# Fitting an antibody to a mixed charged and greasy surface

A binder for this site had to solve two chemical problems at once. The target, an SCP2 domain-containing protein from Candidatus Lokiarchaeota archaeon, presented helices on which isoleucines and valines lay among lysines, glutamates and an arginine. The hydrocarbon needed covering, yet the neighboring charges needed partners or access to water.

Target sequence: MMIDSNRISVILQSLESTDEQFKASINKIMKIGLEIANNSEDFIDEMACYDDFICHVYVKDLDFNLWIHHEHKRLSFNTNYYEEHSNDIRIVHFILKKDILKKIIHRKMSASEAYMKGFIDIEGNIADAMMIKNMLQYFFKLLARVVLN

Starting antibody Fv: VH: DVQLQESGPSLVKPSQTLSLTCSVTGDSITSDDWSWIRKFPGNRLEYMGFVNSLGKALYNPSLKSRISITRDTSKNQYYLDLNSVTTEDTATYYCANDDGDYWGQGTLVTVSA VL: DIVLTQSPATLSVTPGNSVSLSCRASQSVKIFLHWYQQKSHESPRLLIKYANIRASGIPSRFSGSGSGTDFTLSINSVETEDFGMYFCQQITTFPLTFGGGTKLEIK

Backbone model:
Amino acid sequence: MMIDSNRISVILQSLESTDEQFKASINKIMKIGLEIANNSEDFIDEMACYDDFICHVYVKDLDFNLWIHHEHKRLSFNTNYYEEHSNDIRIVHFILKKDILKKIIHRKMSASEAYMKGFIDIEGNIADAMMIKNMLQYFFKLLARVVLN
Amino acid sequence: DVQLQESGPSLVKPSQTLSLTCSVTGDSITSDDWSWIRKFPGNRLEYMGFVNSLGKALYNPSLKSRISITRDTSKNQYYLDLNSVTTEDTATYYCANDDGDYWGQGTLVTVSA
Amino acid sequence: DIVLTQSPATLSVTPGNSVSLSCRASQSVKIFLHWYQQKSHESPRLLIKYANIRASGIPSRFSGSGSGTDFTLSINSVETEDFGMYFCQQITTFPLTFGGGTKLEIK
């Protein structure tokens, strides 16, 4: 029985269900979030301070991949198992468990806090990882403002 | 490009079940959420419910147990069943994706004795 | 249910002039409001997403503004093809609801 009839809340509640519902909910959240972010002048201005990059989020206990691309101030994503890219591409991998990603999405833990506590493993250039971490914090703040309140 | 097409009867008798099909081409129905919306005489639009990318549905409470939205991924179709119809269910029925980017052409269903 | 009140019910305009259509929600829907156009014998066409984002292929003369409870669809230099019905839709609270519509007609 559904307790909350808010459509956004329904998507967020699906994060608590099966692993397949979790993956579907991530896809939906990313689709909505990136559309809003790519049309937010404040976010675009923030992204103008960054070079193009690939942010790979790997949910290791689900073997689930989220590839976020920044190209010319615009973000895109996919959930393919693999991506082929050149050796020169700026890429950072963020590796975490399902429960940690859920906490970040529900605002129970910040991305910065999760990293500081060792819940996120990072592979790639450290300076790039810090840049992308700041972008992710800004993205989640934007989502919280427009999706959650 | 994505296209949606409603099909089903144009006339249904009171107390019967209204059954409609939405055929989707150009994308897999597992890639999105899919909705049914109806437009009553007098230009009032009502959102009836949706089925998500995993086949789970959520319905407008005003329709309660009368409504069922299901899908068949092998046919790339999703369906509306509305039980126990009355003349008040006379409307043009649309299928659409969740984002509202793609709509079917609409099908008028008249409920009449 | 969230009630969306659109005004005016009918708006007569000479092509070339600009207009604004109002949608007011009975409670905050934040930015989760869409605008649709529906011409006679056609399906609704999405114009504006999330209060102010133009949908793909929508001419720049259409723009949306507002947040919370008060929203505006603006059409600069109305063209003959713009006449028809306009509906707002809130997408924050289930059941999703539509406004009663504004008819834009030639003066």

All structures and outcomes here were computed, and none came from a laboratory assay. Numbering runs sequentially along each chain. Antibody residues are marked VH or VL, and unmarked residues belong to the target.

In the starting model, VH aspartates paired with Arg7, Lys28 and Lys31. VL covered Ile8, Ile32, Ile36, Val146 and Val147, and hydrogen-bonded to the stretch from Ser5 to Arg7. Each variant was made from the best design so far and compared with it.

## 1. A polar residue in CDR-H1

The first substitution, VH p.Ser31Asn, replaced a serine with no steady target contact. Predicted binding was about the same. The asparagine found no partner either, which probably explained the indifference, and the serine stayed.

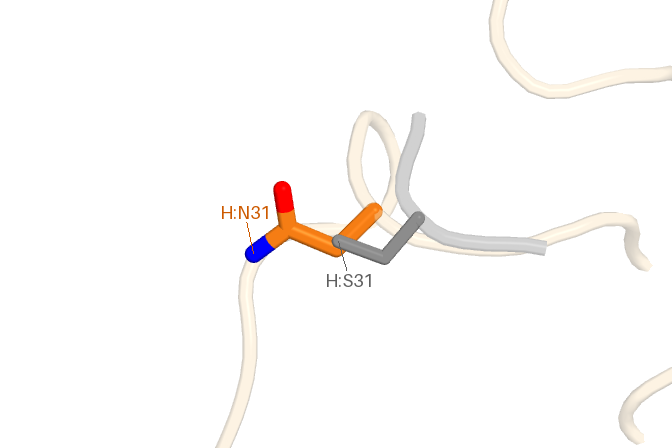
VH p.Ser31Asn, with no target residue near enough to draw; close-ups show the old side chain in gray, the new one in orange and target residues in blue. Here and below, any dashes link polar atoms that lie close in one sampled model; a bond that most other predictions lack is treated as absent in the text.

## 2. A larger ring in CDR-L2

VL p.Tyr50Trp enlarged a ring that rested on Ile32 and Ile36. This variant was predicted to bind far worse, and it had no reliable pose. The indole may have been too bulky for the space against the helix.

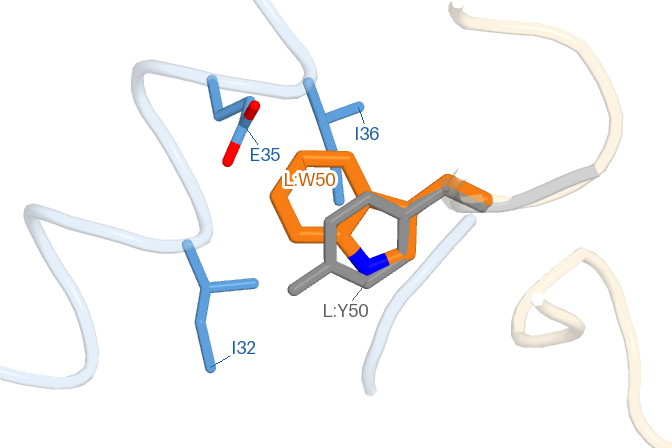
VL p.Tyr50Trp beside Ile32, Glu35 and Ile36.

## 3. Two substitutions in CDR-H2

VH p.Phe50Leu altered a residue without steady target contact, while VH p.Leu54Asn replaced a leucine lying against Glu20, Gln21 and Ala24. Expected binding hardly changed, and neither was kept. VH Asn54 hydrogen-bonded to the Glu20 backbone, perhaps offsetting the lost packing. Elsewhere, VL Tyr50 gained contact with Glu35 and VH Leu58 left Val10.

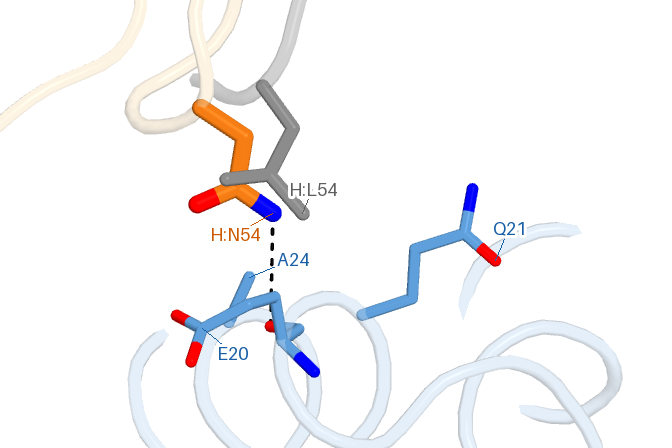
VH p.Leu54Asn near Glu20, Gln21 and Ala24.

## 4. An aromatic residue in CDR-L3

VL p.Leu96Phe replaced a leucine that only grazed Arg7. The variant was predicted to bind better and became the best design so far. The phenyl ring packed against Arg7, plausibly because a flat aromatic face of this size suited the arginine's long chain and planar, charged tip.

The wider interface also shifted. VL Tyr50 and VL Ile53 gained contact with Glu35, while VH Leu58 lost Val10, VL Phe32 lost Val146, and VH Asp99 lost its salt bridge with Lys28.

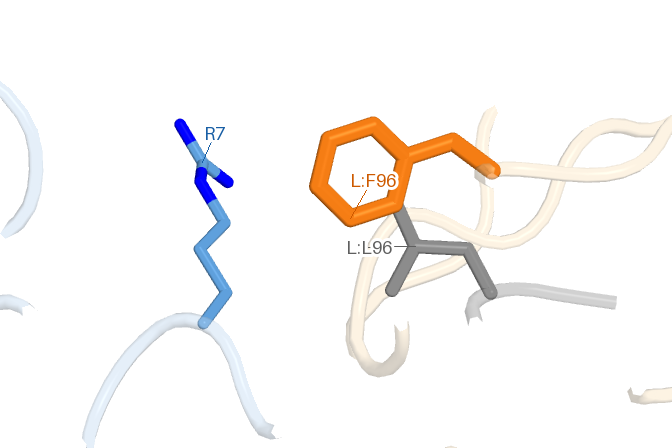
VL p.Leu96Phe beside Arg7.

## 5. A branched residue in CDR-L2

VL p.Tyr50Ile removed the ring that now lay against Glu35. A much weaker binder was expected, and the complex could not be modelled with confidence. Since tryptophan had also fared badly, the site seemed to need tyrosine's particular shape or hydroxyl, beyond simple hydrophobicity.

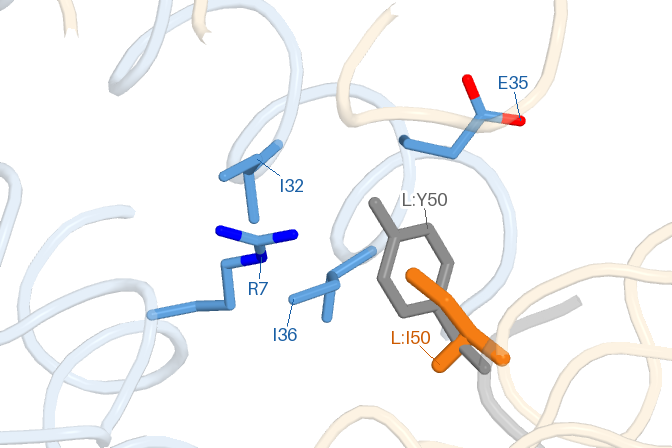
VL p.Tyr50Ile with Arg7, Ile32, Glu35 and Ile36.

## 6. An added hydroxyl in CDR-L3

VL p.Phe94Tyr changed a residue whose backbone hydrogen-bonded to that of Ser5. The variant was predicted to bind about equally well and was set aside. The bond persisted, as was reasonable for a change at the far end of the side chain.

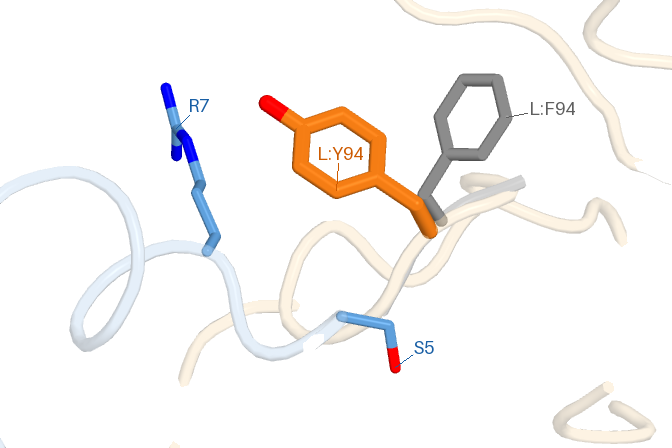
VL p.Phe94Tyr near Ser5 and Arg7.

## 7. An indole in CDR-L3

VL p.Phe96Trp enlarged the ring resting on Arg7. Predicted binding became far worse, with no dependable pose. Tryptophan often pairs well with arginine, so the likely obstacle was space: phenylalanine may already have filled what was available.

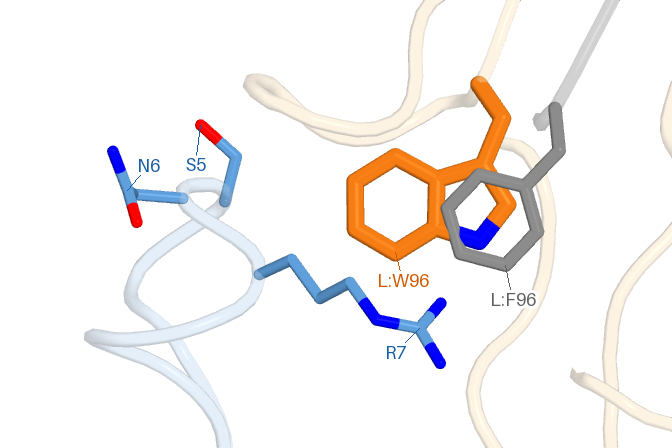
VL p.Phe96Trp beside Ser5, Asn6 and Arg7.

## 8. A proline in CDR-L3

VL p.Phe94Pro returned to the residue whose backbone bonded to Ser5. This variant was expected to be a far weaker binder, and its placement was uncertain. Proline lacks an amide hydrogen and restricts the backbone, so it may have disrupted the pairing that both aromatic residues allowed.

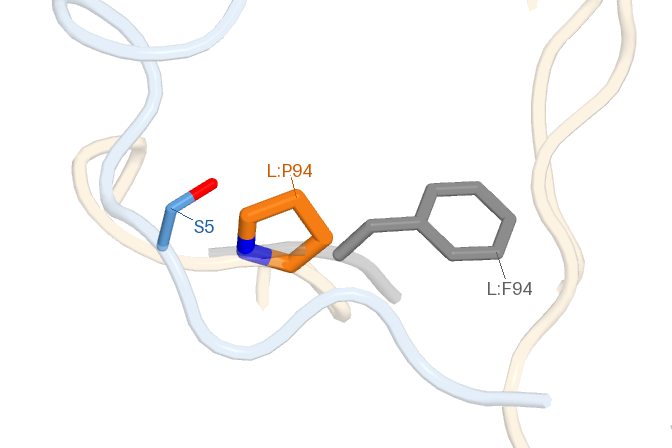
VL p.Phe94Pro near Ser5.

## 9. Neighboring positions in CDR-L3

VL p.Thr93Asp replaced a threonine that touched Ser5, and VL p.Phe94Tyr again altered the backbone partner of Ser5. Together they were predicted to bind better, and both were carried forward.

VL Asp93 kept the Ser5 contact and added a hydrogen bond to Asn6. VL Tyr94 kept its backbone bond and packed on Arg7. Because the tyrosine alone had made no clear difference, the gain probably depended on the aspartate, a good hydrogen-bond acceptor, although the two may have cooperated.

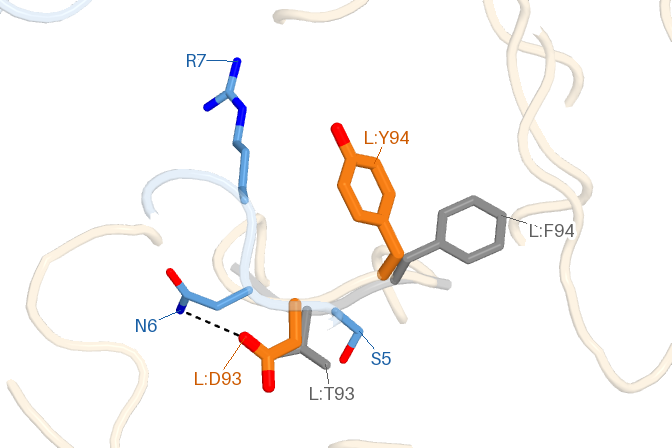
VL p.Thr93Asp and VL p.Phe94Tyr with Ser5, Asn6 and Arg7.

## 10. Two charges in VH

VH p.Ser31Glu changed a residue whose backbone now bonded to Lys31, and VH p.Leu54Lys replaced the leucine against Glu20 and Gln21. The pair was predicted to bind much worse and yielded no trustworthy pose. Each new charge had an opposite charge nearby, so the earlier contacts did not explain the loss, and neither substitution could be singled out.

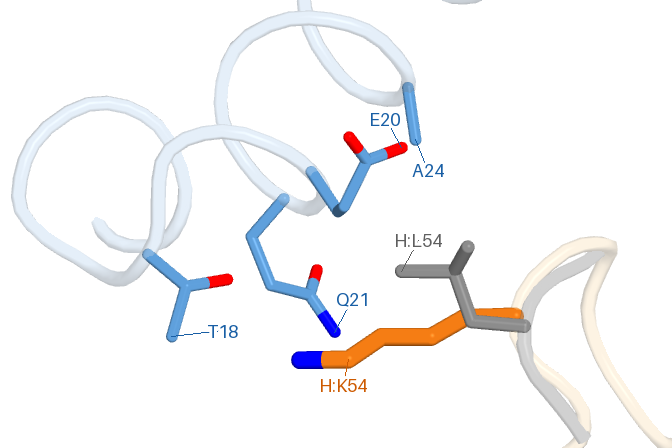
VH p.Leu54Lys with Thr18, Glu20, Gln21 and Ala24.

## 11. Polar groups in CDR-L1 and CDR-L2

VL p.Phe32Tyr added a hydroxyl to the ring on Ile8, while VL p.Ile53Glu replaced a residue touching Glu35 and Asn39. The expected result was a far weaker binder, without a well-defined pose. A hydroxyl buried against hydrocarbon or repulsion from Glu35 could each have been responsible.

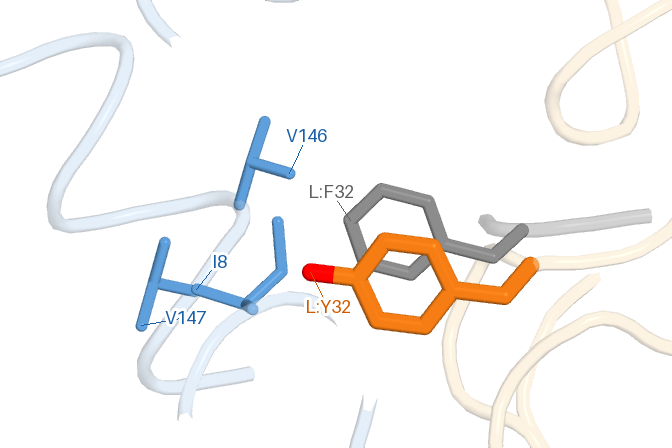
VL p.Phe32Tyr beside Ile8, Val146 and Val147.

## 12. Two aliphatic exchanges

VH p.Leu58Val shortened a CDR-H2 residue that merely brushed Met2. VL p.Ile31Leu reshaped a CDR-L1 residue packed on Ile36 and Val146. Predicted binding stayed roughly level, and neither was retained. VH Val58 made no steady contact and VL Leu31 only skimmed Val146, suggesting some tolerance of looser packing there.

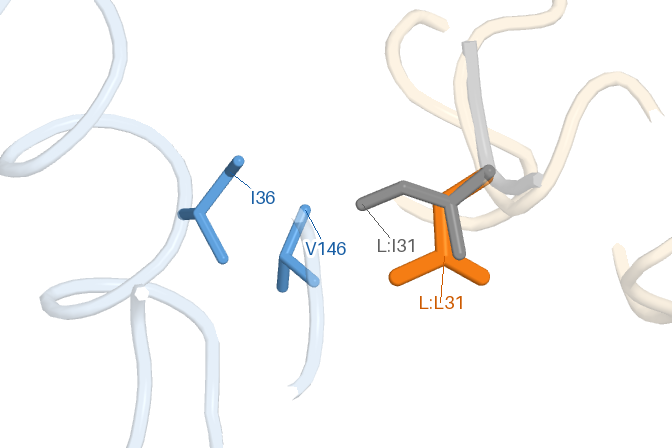
VL p.Ile31Leu near Ile36 and Val146.

## 13. An acid in CDR-H2 and a valine in CDR-L1

VH p.Ser53Asp replaced a serine in slight contact with Ala24, and VL p.Phe32Val removed the ring on Ile8. This variant was predicted to bind far worse and could not be placed reliably. Valine may have left a gap over Ile8, or the aspartate may have been partly buried without a partner.

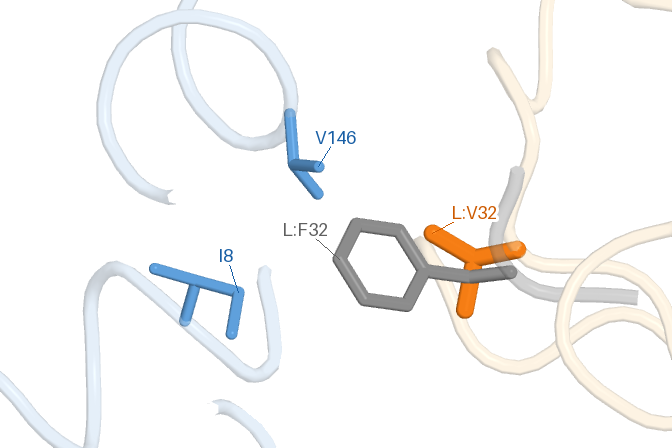
VL p.Phe32Val beside Ile8 and Val146.

## 14. Two amides in VL

VL p.Lys49Asn removed a framework lysine that packed against Glu35 and formed a salt bridge with it. VL p.Phe96Gln removed the ring on Arg7. A much weaker binder was expected, and no convincing pose emerged. Neutral amides probably replaced neither the charge nor the aromatic face, but the two losses could not be separated.

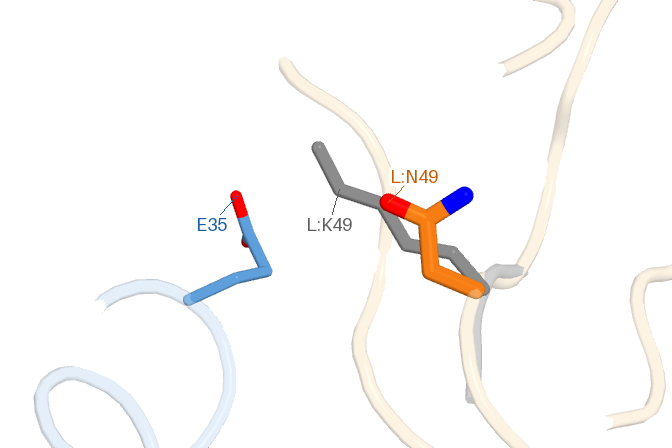
VL p.Lys49Asn near Glu35.

## 15. The second CDR of each chain

VH p.Leu54Thr shortened the residue against Glu20 and Gln21, while VL p.Asn52Trp enlarged one with no steady target contact. The variant was predicted to bind better and became the best design so far.

VH Thr54 touched only Gln21. VL Trp52 packed on Asn39 and hydrogen-bonded to its backbone, as an indole's broad face and NH group allow. That added contact offered a plausible explanation, but neither substitution was tested alone.

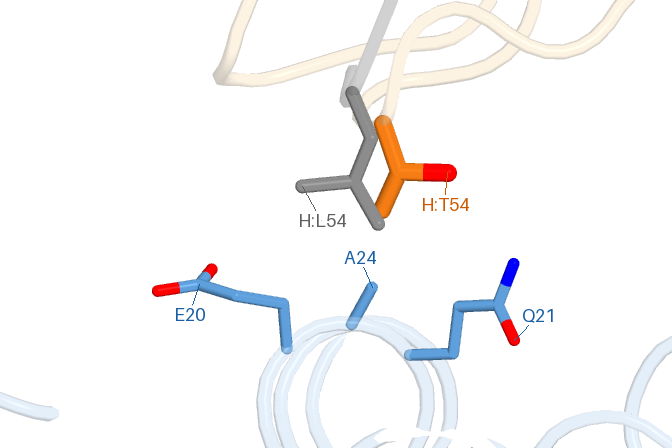
VH p.Leu54Thr with Glu20, Gln21 and Ala24.

## 16. A longer acid in CDR-H3

VH p.Asp98Glu lengthened a residue that formed salt bridges with Arg7 and Lys28. Expected binding was essentially unchanged, so the aspartate stayed. Glutamate kept both bridges, suggesting that charge mattered more than length. VH Thr54 gained contact with Glu20, while VH Asp32 lost its bridge to Lys28 and VL Lys30 its packing on Asn149.

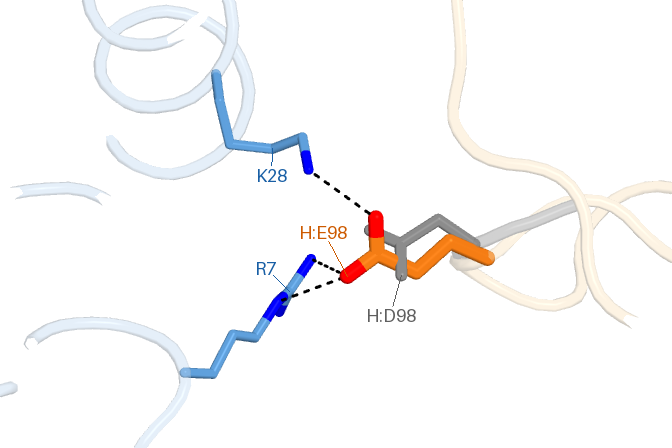
VH p.Asp98Glu with Arg7 and Lys28.

## The resulting design

Variant 15 was the best overall. It carried VH p.Leu54Thr and VL p.Asn52Trp, p.Thr93Asp, p.Phe94Tyr and p.Leu96Phe. It was predicted to bind far better than the starting antibody, with a confidently modelled interface.

Final sequence: VH: DVQLQESGPSLVKPSQTLSLTCSVTGDSITSDDWSWIRKFPGNRLEYMGFVNSTGKALYNPSLKSRISITRDTSKNQYYLDLNSVTTEDTATYYCANDDGDYWGQGTLVTVSA VL: DIVLTQSPATLSVTPGNSVSLSCRASQSVKIFLHWYQQKSHESPRLLIKYAWIRASGIPSRFSGSGSGTDFTLSINSVETEDFGMYFCQQITDYPFTFGGGTKLEIK

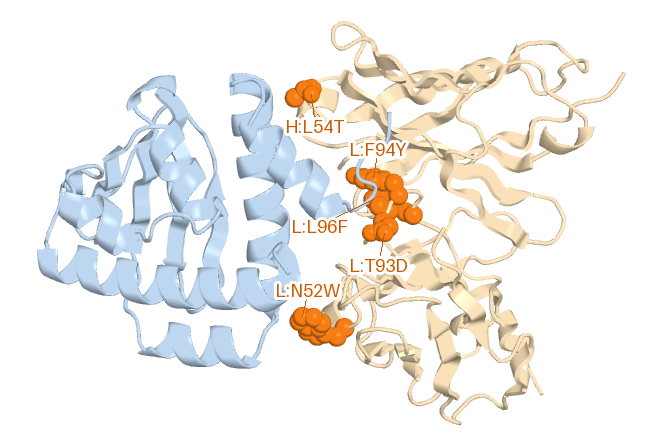
The final complex, with the target in pale blue, the antibody in pale orange and side chains that differ from the start as orange spheres.

## What the predictions favored

The stretch from Ser5 to Arg7 was best served by backbone hydrogen bonds from VL positions 92 and 94, aspartate at VL 93, and rings against Arg7 from VL Tyr94 and VL Phe96. Acids met the positive charges: VH Asp32 and VH Asp33 paired with Lys28, and either acid at VH 98 reached both Arg7 and Lys28.

Along the helix bearing Glu35, Ile36 and Asn39, the favored arrangement combined a positive charge at VL 49, tyrosine at VL 50, tryptophan at VL 52 and a hydrophobic residue at VL 53. Of these, only the tyrosine was tested in isolation. VL 31 accepted either isoleucine or leucine near Val146.

The predictions argued most directly against tryptophan or isoleucine at VL 50, proline at VL 94 and tryptophan at VL 96. Paired substitutions gave less certain grounds to avoid replacing VL Phe32 or VL Lys49, placing an acid near Glu35, or adding charges at VH 31, 53 and 54.